The starting design is an antibody Fv set against a bacterial ACT domain-containing protein, lying across two helices and an adjoining loop. Every structure and binding effect here is computed by a prediction model, not measured.

Target: MEPIREVYVVLENKPGTAGQMFRVLKKKRISVYAVAMFIDFARLVVSDADKAVAALQEHGYQVESRTVLRVQLVNRAGALMEFTQKLGNAGINIDYLYGSLHEKEKKGTIIVEVDQPELAMKLFENDKLVESKQA

Starting design: VH: QVQLVQSGAEVKKPGASVKVSCKAFGYTFTNYSIHWVRQAPGQGLEWVGWIYPRDGNKNYAQKFQGRVTMTRDTSISTAYMELSRLRSDDTAVYYCARPGGKEEGLGIWGQGTMVTVSS VL: DIQMTQSPSSVSASVGDRVTIACRASESIDDDLNWYQQRPGKAPQLLIYAASNLHSGVPSRFSGSGSGTDFTLTINSLQPEDFATYYCQQDYDLPYTFGGGTKLEIK

Predicted starting complex, target first:
């Protein structure tokens, strides 16, 4: 698992709002690797977080960024339960988590915000549940 | 009523600096970028740069890089543009403007501030 | 920098006329083109954004069209308040650039 930048964007709950935001990112040639979109905001993992923040700010968006953890999780029954349970047993709180586990893929990408990211990285340093480096 | 109100006209000598203010009313100042656009007498419009009031992030047109400084004071909802080492060709009306909405053009404009640079 | 070329530089017309103003970008800007109206002694006012969308409060006699490099502003049935200077502007890439303007005068 590794620290990465996540972009947070305030959005209106109206038709076309998501498309407007993604058009700004496309215009600046920023790739979107992960997205979670809700009623009035989006969370994004992108190819260039600083560039995304600047582009969205200049186009009238309320935008923030933060450091979150990217996790390559083994894609098998019980893996997500084991991952979250190990965090909980160590006293690490999960504020939110999102991602996908493709049925045909051996690993899935999870984005997670925790209250103790350094402890979480150390806890899974040699754990087979989590890939130790991105390939 | 959403509006931007600018400071008054200024007369400066070459080599001096000028600081123009732009006070925002009727909306949350930290939610929108402020752009600066100038217009020399009898000429068209020229974009100078933008500032994002929440965090102070900014971008300047390259021709002004090194001479322009954009700042803000969020406690009084005011943006500033300072232009240093003034030349006679900096004589212009300087406008502040805000996007009309997300991914829109500049929908809200200040009244303009005339800056005259003469020896 | 993306150059914006407007034509004509000026036009004379009468109340009730239809006027078309052209704007050309030196490279493709998709539909990232805004139109502004500026009356003498006043700040510019946004008319149209993203090539064809009317800004809030703009009368329906104004319309915009085009994409890529060639854009037009059309004013149907001119009114006395429409005699002003019109600017196109690209917001596709920094620095944002304006056309040279088109002055619309009463005939």
């Amino acid at each position: 698992m590794e620290p990465i930048r996540e972009v947070y964007v305030v959005l209106e709950n109206k038709p076309g709002t998501a498309g407007q935001m993604f058009r700004v990112l496309k215009k600046k040639r920023i790739s979107v690797y992960a997205v979670a979109m809700f009623i009035d905001f989006a969370r994004l993992v992108v190819s260039d977080a600083d560039k995304a923040v600047a582009a969205l700010q200049e186009h009238g968006y309320q935008v923030e960024s933060r450091t979150v953890l990217r996790v390559q999780l083994v894609n098998r029954a019980g893996a997500l339960m084991e991952f979250t349970q190990k965090l909980g047993n160590a006293g690490i709180n999960i504020d939110y988590l999102y991602g996908s586990l493709h049925e045909k893929e051996k690993k899935g990408t999870i984005i997670v915000e925790v209250d103790q990211p350094e402890l979480a990285m150390k806890l899974f340093e040699n754990d087979k549940l989590v890939e130790s480096k991105q390939a | 009523q959403v509006q931007l109100v600018q400071s008054g006209a200024e007369v400066k000598k070459p080599g001096a600096s000028v600081k123009v203010s732009c006070k925002a009313f009727g909306y949350t100042f930290t939610n929108y970028s402020i752009h600066w656009v100038r217009q020399a007498p009898g000429q068209g419009l020229e974009w100078v740069g933008w500032i994002y009031p929440r965090d102070g992030n900014k971008n300047y047109a390259q021709k002004f890089q090194g001479r322009v400084t954009m700042t803000r004071d969020t406690s009084i909802s005011t943006a500033y543009m300072e232009l240093s080492r003034l030349r006679s060709d900096d004589t212009a009306v300087y406008y502040c403007a805000r996007p009309g909405g997300k991914e829109e053009g500049l929908g809200i404009w200040g009244q303009g501030t005339m800056v005259t640079v003469s020896s | 920098d993306i150059q914006m070329t407007q034509s004509p530089s000026s036009v004379s017309a009468s109340v009730g006329d239809r006027v078309t103003i052209a704007c050309r970008a030196s490279e493709s800007i998709d539909d990232d083109l805004n139109w502004y109206q500026q009356r003498p002694g006043k700040a510019p006012q946004l008319l149209i954004y993203a090539a064809s969308n009317l800004h809030s409060g703009v009368p329906s006699r104004f319309s915009g069209s085009g994409s890529g490099t060639d854009f037009t502003l059309t004013i149907n049935s001119l009114q006395p308040e429409d005699f002003a200077t019109y600017y196109c502007q690209q917001d596709y890439d920094l620095p944002y650039t304006f056309g040279g303007g088109t002055k619309l005068e009463i005939k």

Numbering is sequential along each chain; binder residues are marked heavy or light, and the rest belong to the target. Heavy W50, Y52, D55 and N57 gather around target Q57, on one helix, while CDR-H3 follows H59 into the loop at G60 and Y61. On the other helix, target R23 and K27 meet acidic residues from CDR-L1.

## Trial 1: heavy 57

With heavy N57->Y, in CDR-H2, predicted affinity falls sharply. The asparagine hydrogen-bonds to target Q57, and a bulky ring probably cannot reproduce that close polar contact. The variant has no reliable pose to check this against.

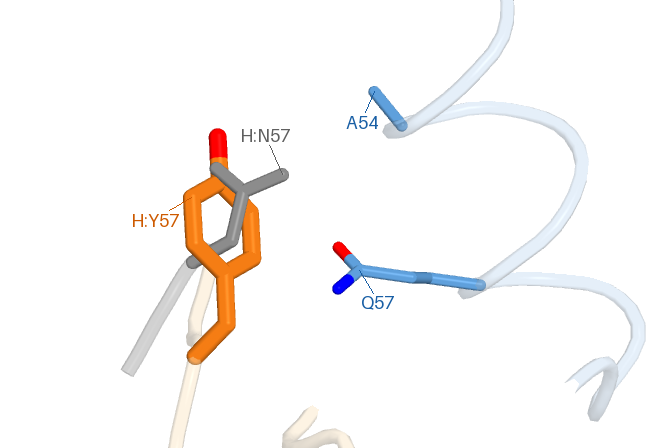
Heavy N57->Y near target A54 and Q57, with the old side chain gray, the new one orange and target residues blue. These views use one predicted model apiece and draw its polar contacts as dashes; the description keeps to bonds found in a majority of the models.

## Trial 2: heavy 52

Heavy Y52->N, in the same loop, comes out far behind in the prediction. The tyrosine rests against target Q57. The new contacts are uncertain, but asparagine likely offers too little surface to stand in for the ring.

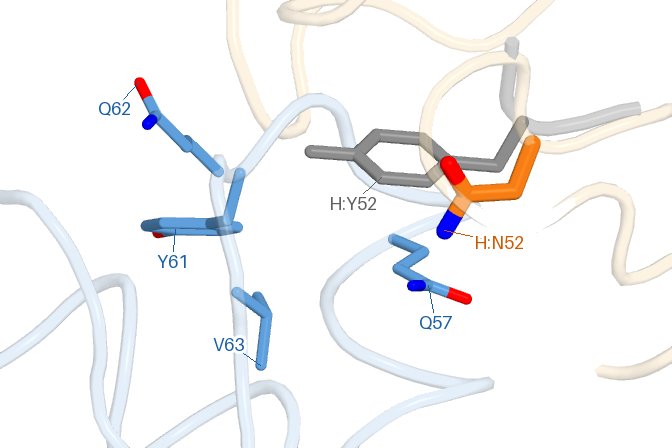
Heavy Y52->N, laid onto the earlier design's pose, with target Q57, Y61, Q62 and V63.

## Trial 3: light 93 and 94

Together, light D93->Y and L94->Y in CDR-L3 are predicted to diminish binding. Both original residues graze target K28, and the leucine also brushes E58. Two large rings may crowd this edge, though the variant cannot be placed with confidence and neither replacement is tested alone.

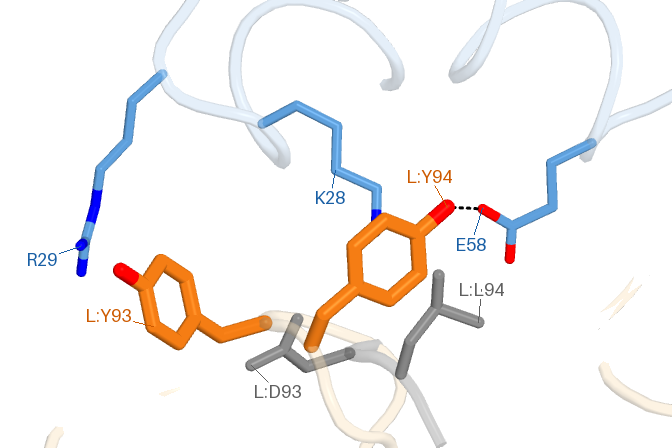
Light D93->Y and L94->Y beside target K28, R29 and E58.

## Trial 4: light 92

The modelled interface deteriorates with light Y92->K. This CDR-L3 tyrosine lies against target K27, and aromatic rings suit lysine's long, charged side chain. No dependable pose emerges, but trading the ring for a second positive charge is a plausible cause.

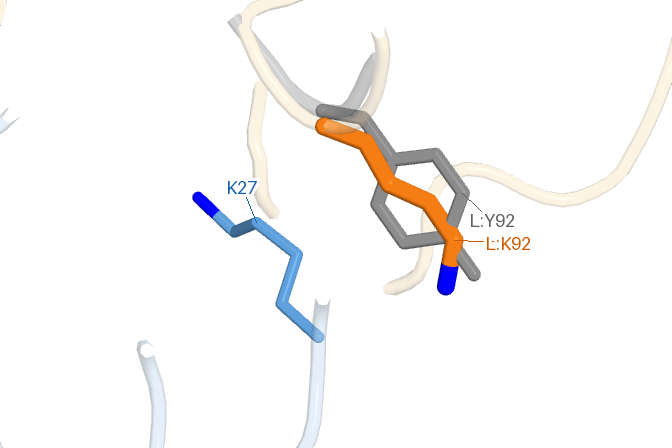
Light Y92->K next to target K27.

## Trial 5: heavy 31

Heavy N31->K, in CDR-H1, lowers predicted affinity. The asparagine only skims target G60, Y61 and Q62, and the lysine's placement is unresolved, so the contacts do not explain the loss. The starting design remains the current lead.

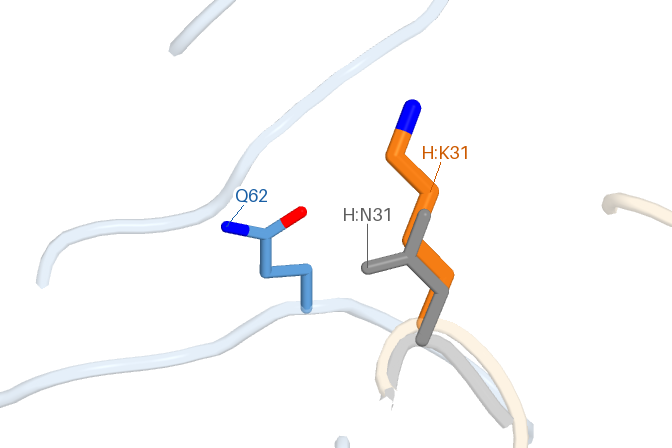
Heavy N31->K near target Q62.

## Trial 6: heavy 102 and light 92

With heavy K102->Q in CDR-H3 and light Y92->F, predicted affinity rises sharply, and both carry forward. Where the lysine leaned on target G60 and Y61, the glutamine hydrogen-bonds to the backbone of V10 and E12 and contacts E12 and Y61. Light F92 stays against K27. Elsewhere, heavy Y32 reaches G60, light Y96 settles against E58, and heavy E103 exchanges packing on H59 for V24. A neutral residue may suit heavy 102 better than a cation, but this trial cannot divide the credit.

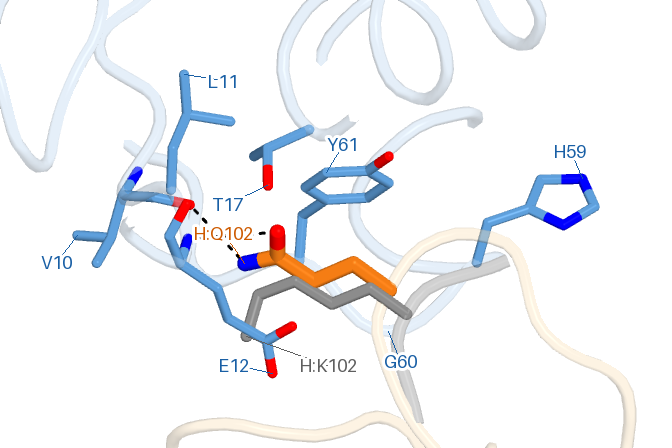
Heavy K102->Q among target V10, E12, G60 and Y61.

## Trial 7: heavy 52 and light 93

Pairing heavy Y52->V with light D93->P is predicted to diminish binding greatly. In the current lead, the tyrosine covers target Q57 and hydrogen-bonds to the V63 backbone, while the aspartate forms a salt bridge with K28. The new pose is uncertain, but valine lacks the hydroxyl and proline the charge, so either could be responsible.

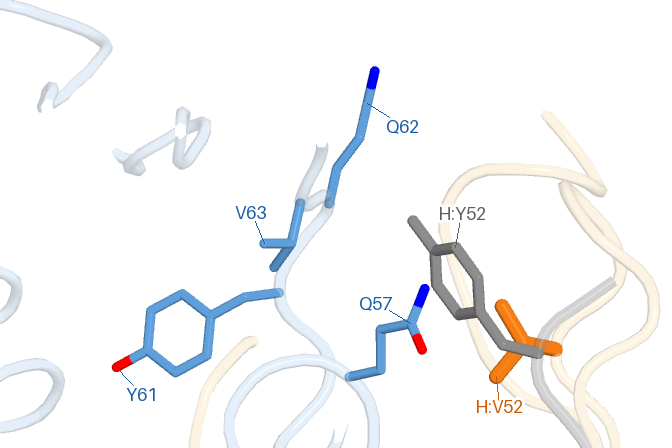
Heavy Y52->V with target Q57, Y61, Q62 and V63.

## Trial 8: heavy 33 and 35

The modelled interface deteriorates badly with heavy S33->T and H35->Y in CDR-H1. The serine hydrogen-bonds to the backbone of target Q57 and E58; threonine keeps only the Q57 bond. Tyrosine preserves the histidine's bond to the E58 backbone. Heavy Y32 and P99 also lose G60, and heavy W50 loses A54, suggesting that the added bulk pushes neighbours off the target.

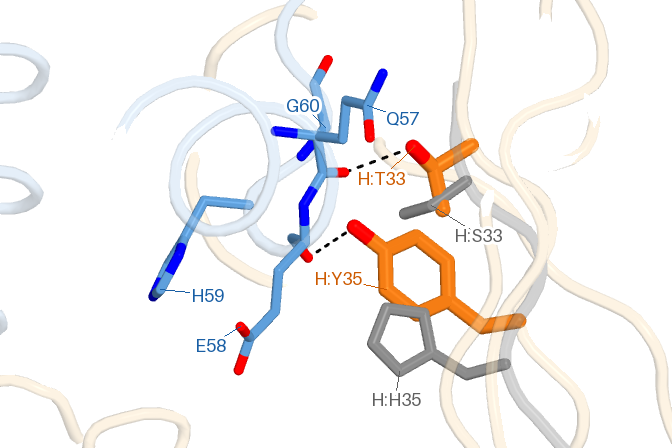
Heavy S33->T and H35->Y facing target Q57, E58, H59 and G60.

## Trial 9: heavy 102

Heavy Q102->P comes out ahead in the prediction and joins the current lead. Proline gives up the bonds to target V10 and E12, stays against Y61 and gains a backbone hydrogen bond to Q20. Heavy N31 now bonds to Q62, which heavy R54 leaves, and heavy E103 regains its H59 packing but loses a salt bridge to R23. In this sequence context, proline may steady a useful loop shape.

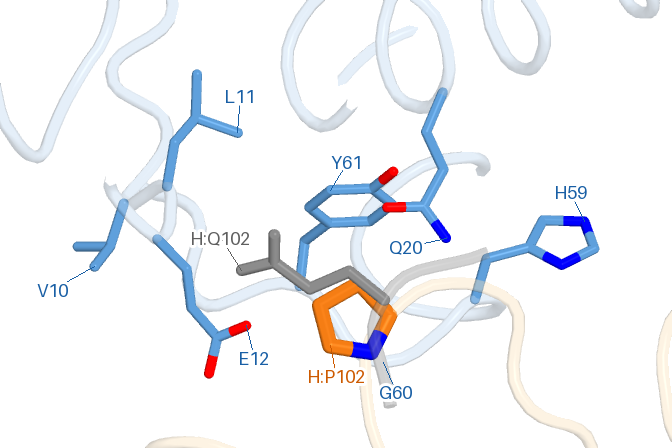
Heavy Q102->P near target V10, E12, Q20 and Y61.

## Trial 10: heavy 103

Next door, heavy E103->A is predicted to boost binding, and it is kept. Alanine loses the glutamate's contact with target V24 and its packing against H59, but retains Q20, Y61 and the backbone-to-backbone hydrogen bond with H59. Heavy S33 gains a bond to the E58 backbone and light D91 meets H59, while the links from heavy P102 to Q20 and light D93 to K28 disappear. The glutamate had no salt bridge left, so removing it may spare the cost of burying an unpaired charge.

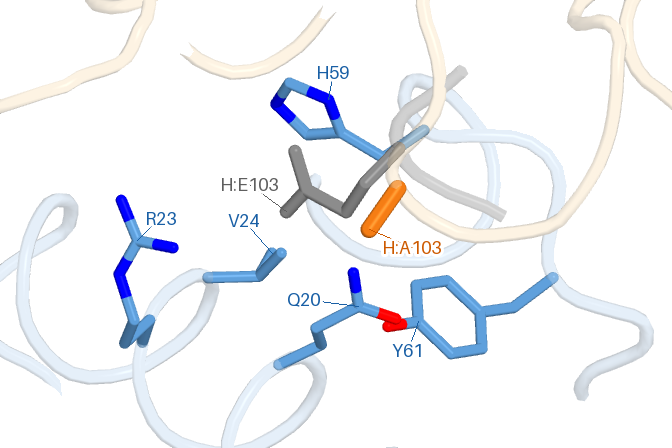
Heavy E103->A among target Q20, R23, V24, H59 and Y61.

## Trial 11: heavy 102

Predicted affinity falls with heavy P102->T. Both residues rest on target Y61, so the contacts offer no explanation; threonine's branching near the backbone may fit this loop less well.

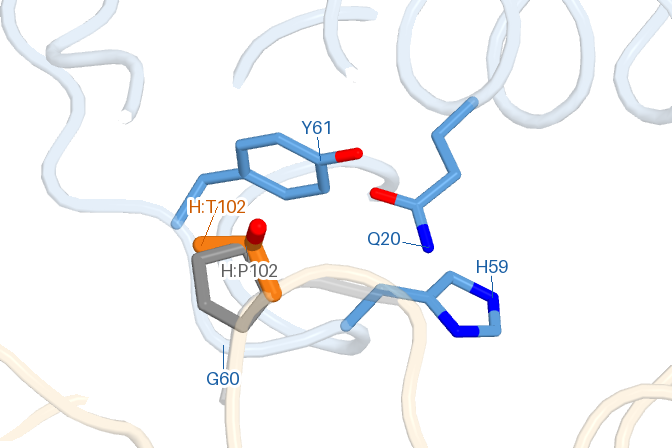
Heavy P102->T beside target Q20, H59, G60 and Y61.

## Trial 12: heavy 31 and 52

Heavy N31->G with heavy Y52->H lands far behind the current lead in the prediction. Glycine forfeits the asparagine's hydrogen bond and packing with target Q62. Histidine still meets Q57 but misses the tyrosine's bond to the V63 backbone, presumably for lack of reach. The effects are not separated, although the result agrees with trial 2 in favoring tyrosine.

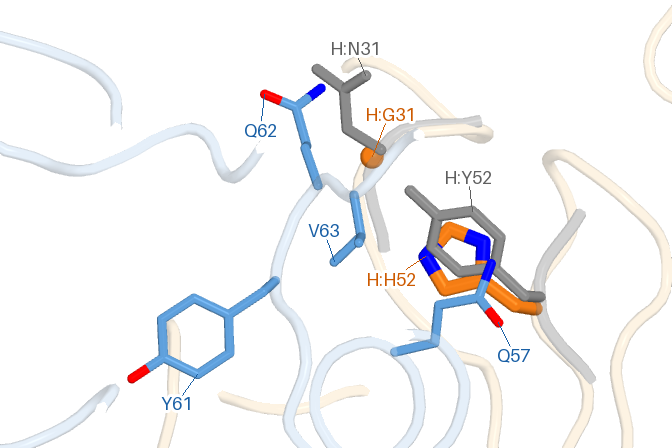
Heavy N31->G and Y52->H with target Q57, Y61, Q62 and V63.

## Trial 13: heavy 102

Heavy P102->Q leaves predicted affinity about level, and proline stays. Glutamine again bonds to the backbone of target V10 and E12, adding L11 and E12 to the Y61 packing. Light D30 gains a salt bridge to K26 as heavy R54 loses one to E64. Proline's earlier advantage thus seems to depend on its neighbour, now heavy A103.

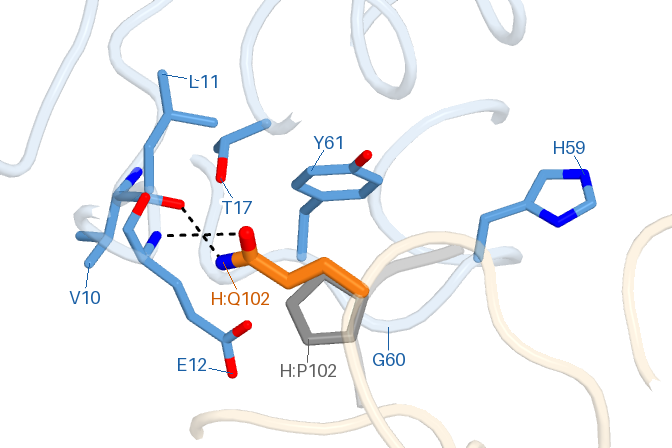
Heavy P102->Q near target V10, L11, E12 and Y61.

## Trial 14: heavy 102

Heavy P102->F comes out behind in the prediction. Beyond target Y61, phenylalanine touches L11, E12 and G60, and its backbone bonds to Q20. Heavy P99 picks up H59, but heavy R54 loses its bridge to E64. That bridge also goes in trial 13 without net cost, so accommodating the large ring may carry its own penalty.

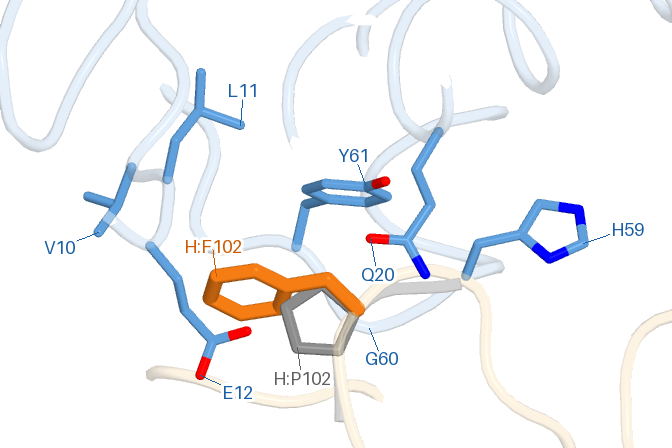
Heavy P102->F among target L11, E12, Q20, G60 and Y61.

## Trial 15: heavy 31

The modelled interface holds about steady with heavy N31->W, which is not kept. Tryptophan lies against target Q62 without the asparagine's hydrogen bond, while heavy Y52 gains one to the Y61 backbone. This position apparently has room, so lysine's earlier setback may reflect charge more than size.

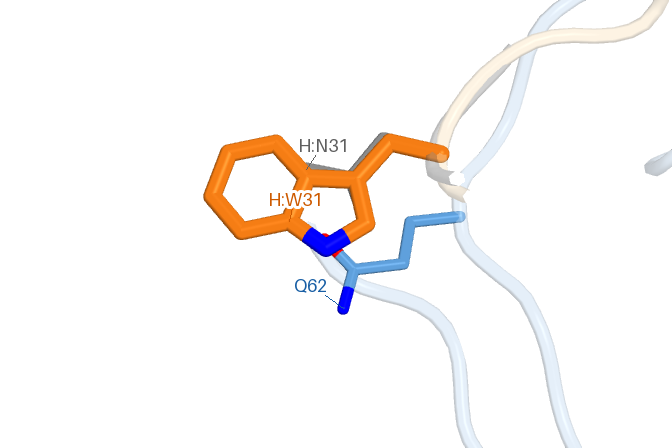
Heavy N31->W next to target Q62.

## Trial 16: heavy 57

Heavy N57->E is predicted to diminish binding. Glutamate touches target Q57 but no longer hydrogen-bonds to it. Heavy Y52 gains a bond to the Y61 backbone, and heavy R54 loses its bridge to E64. Taken with trial 1, this suggests that a short, neutral amide best matches the target glutamine.

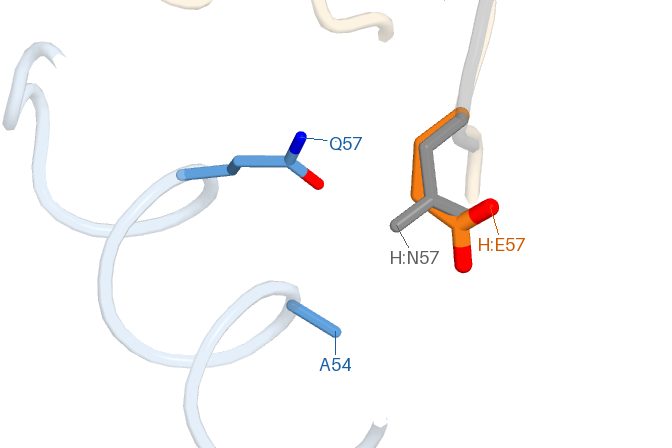
Heavy N57->E beside target A54 and Q57.

## Trial 17: light 92

Light F92->Y makes no appreciable difference to predicted affinity, and phenylalanine remains. Either ring lies against target K27, so the hydroxyl seems unimportant. This points to heavy K102->Q as the main contributor in trial 6, although CDR-H3 has changed since then.

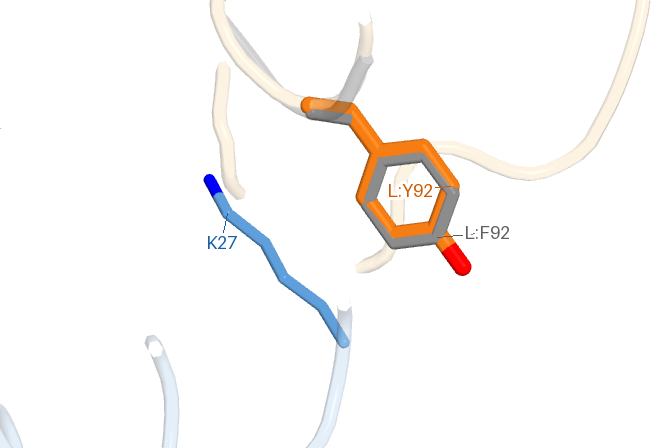
Light F92->Y next to target K27.

## What the target wants

The best design is that of trial 10, carrying heavy K102->P, heavy E103->A and light Y92->F. It is far ahead of the start in the prediction, with a confidently modelled interface.

Final design: VH: QVQLVQSGAEVKKPGASVKVSCKAFGYTFTNYSIHWVRQAPGQGLEWVGWIYPRDGNKNYAQKFQGRVTMTRDTSISTAYMELSRLRSDDTAVYYCARPGGPAEGLGIWGQGTMVTVSS VL: DIQMTQSPSSVSASVGDRVTIACRASESIDDDLNWYQQRPGKAPQLLIYAASNLHSGVPSRFSGSGSGTDFTLTINSLQPEDFATYYCQQDFDLPYTFGGGTKLEIK

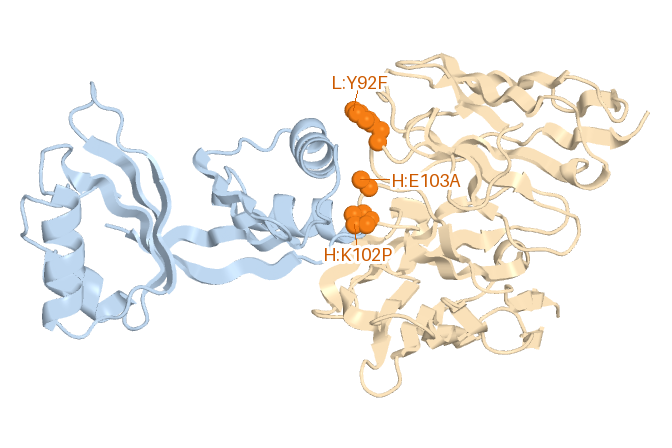
The final complex, with the target pale blue, the binder pale orange and side chains that differ from the start as orange spheres.

The predictions favor a close fit around target Q57 through Y61. Heavy W50 and Y52 supply aromatic surface against Q57, with the tyrosine also reaching the V63 backbone, while heavy D55 and N57 provide short polar partners. Heavy S33 and H35 hold the helix backbone, and enlarging them together is costly. Target K27 takes the charge of light D32 and an aromatic ring at light 92, and E58 pairs with light Y96.

In CDR-H3, the predictions prefer proline or glutamine at heavy 102 over threonine or phenylalanine, and alanine over glutamate at heavy 103. They discourage shrinking heavy Y52, lengthening heavy N57, placing lysine at heavy 31 or light 92, and putting tyrosines at both light 93 and 94. Extra contacts alone do not ensure higher predicted affinity, as phenylalanine at heavy 102 shows.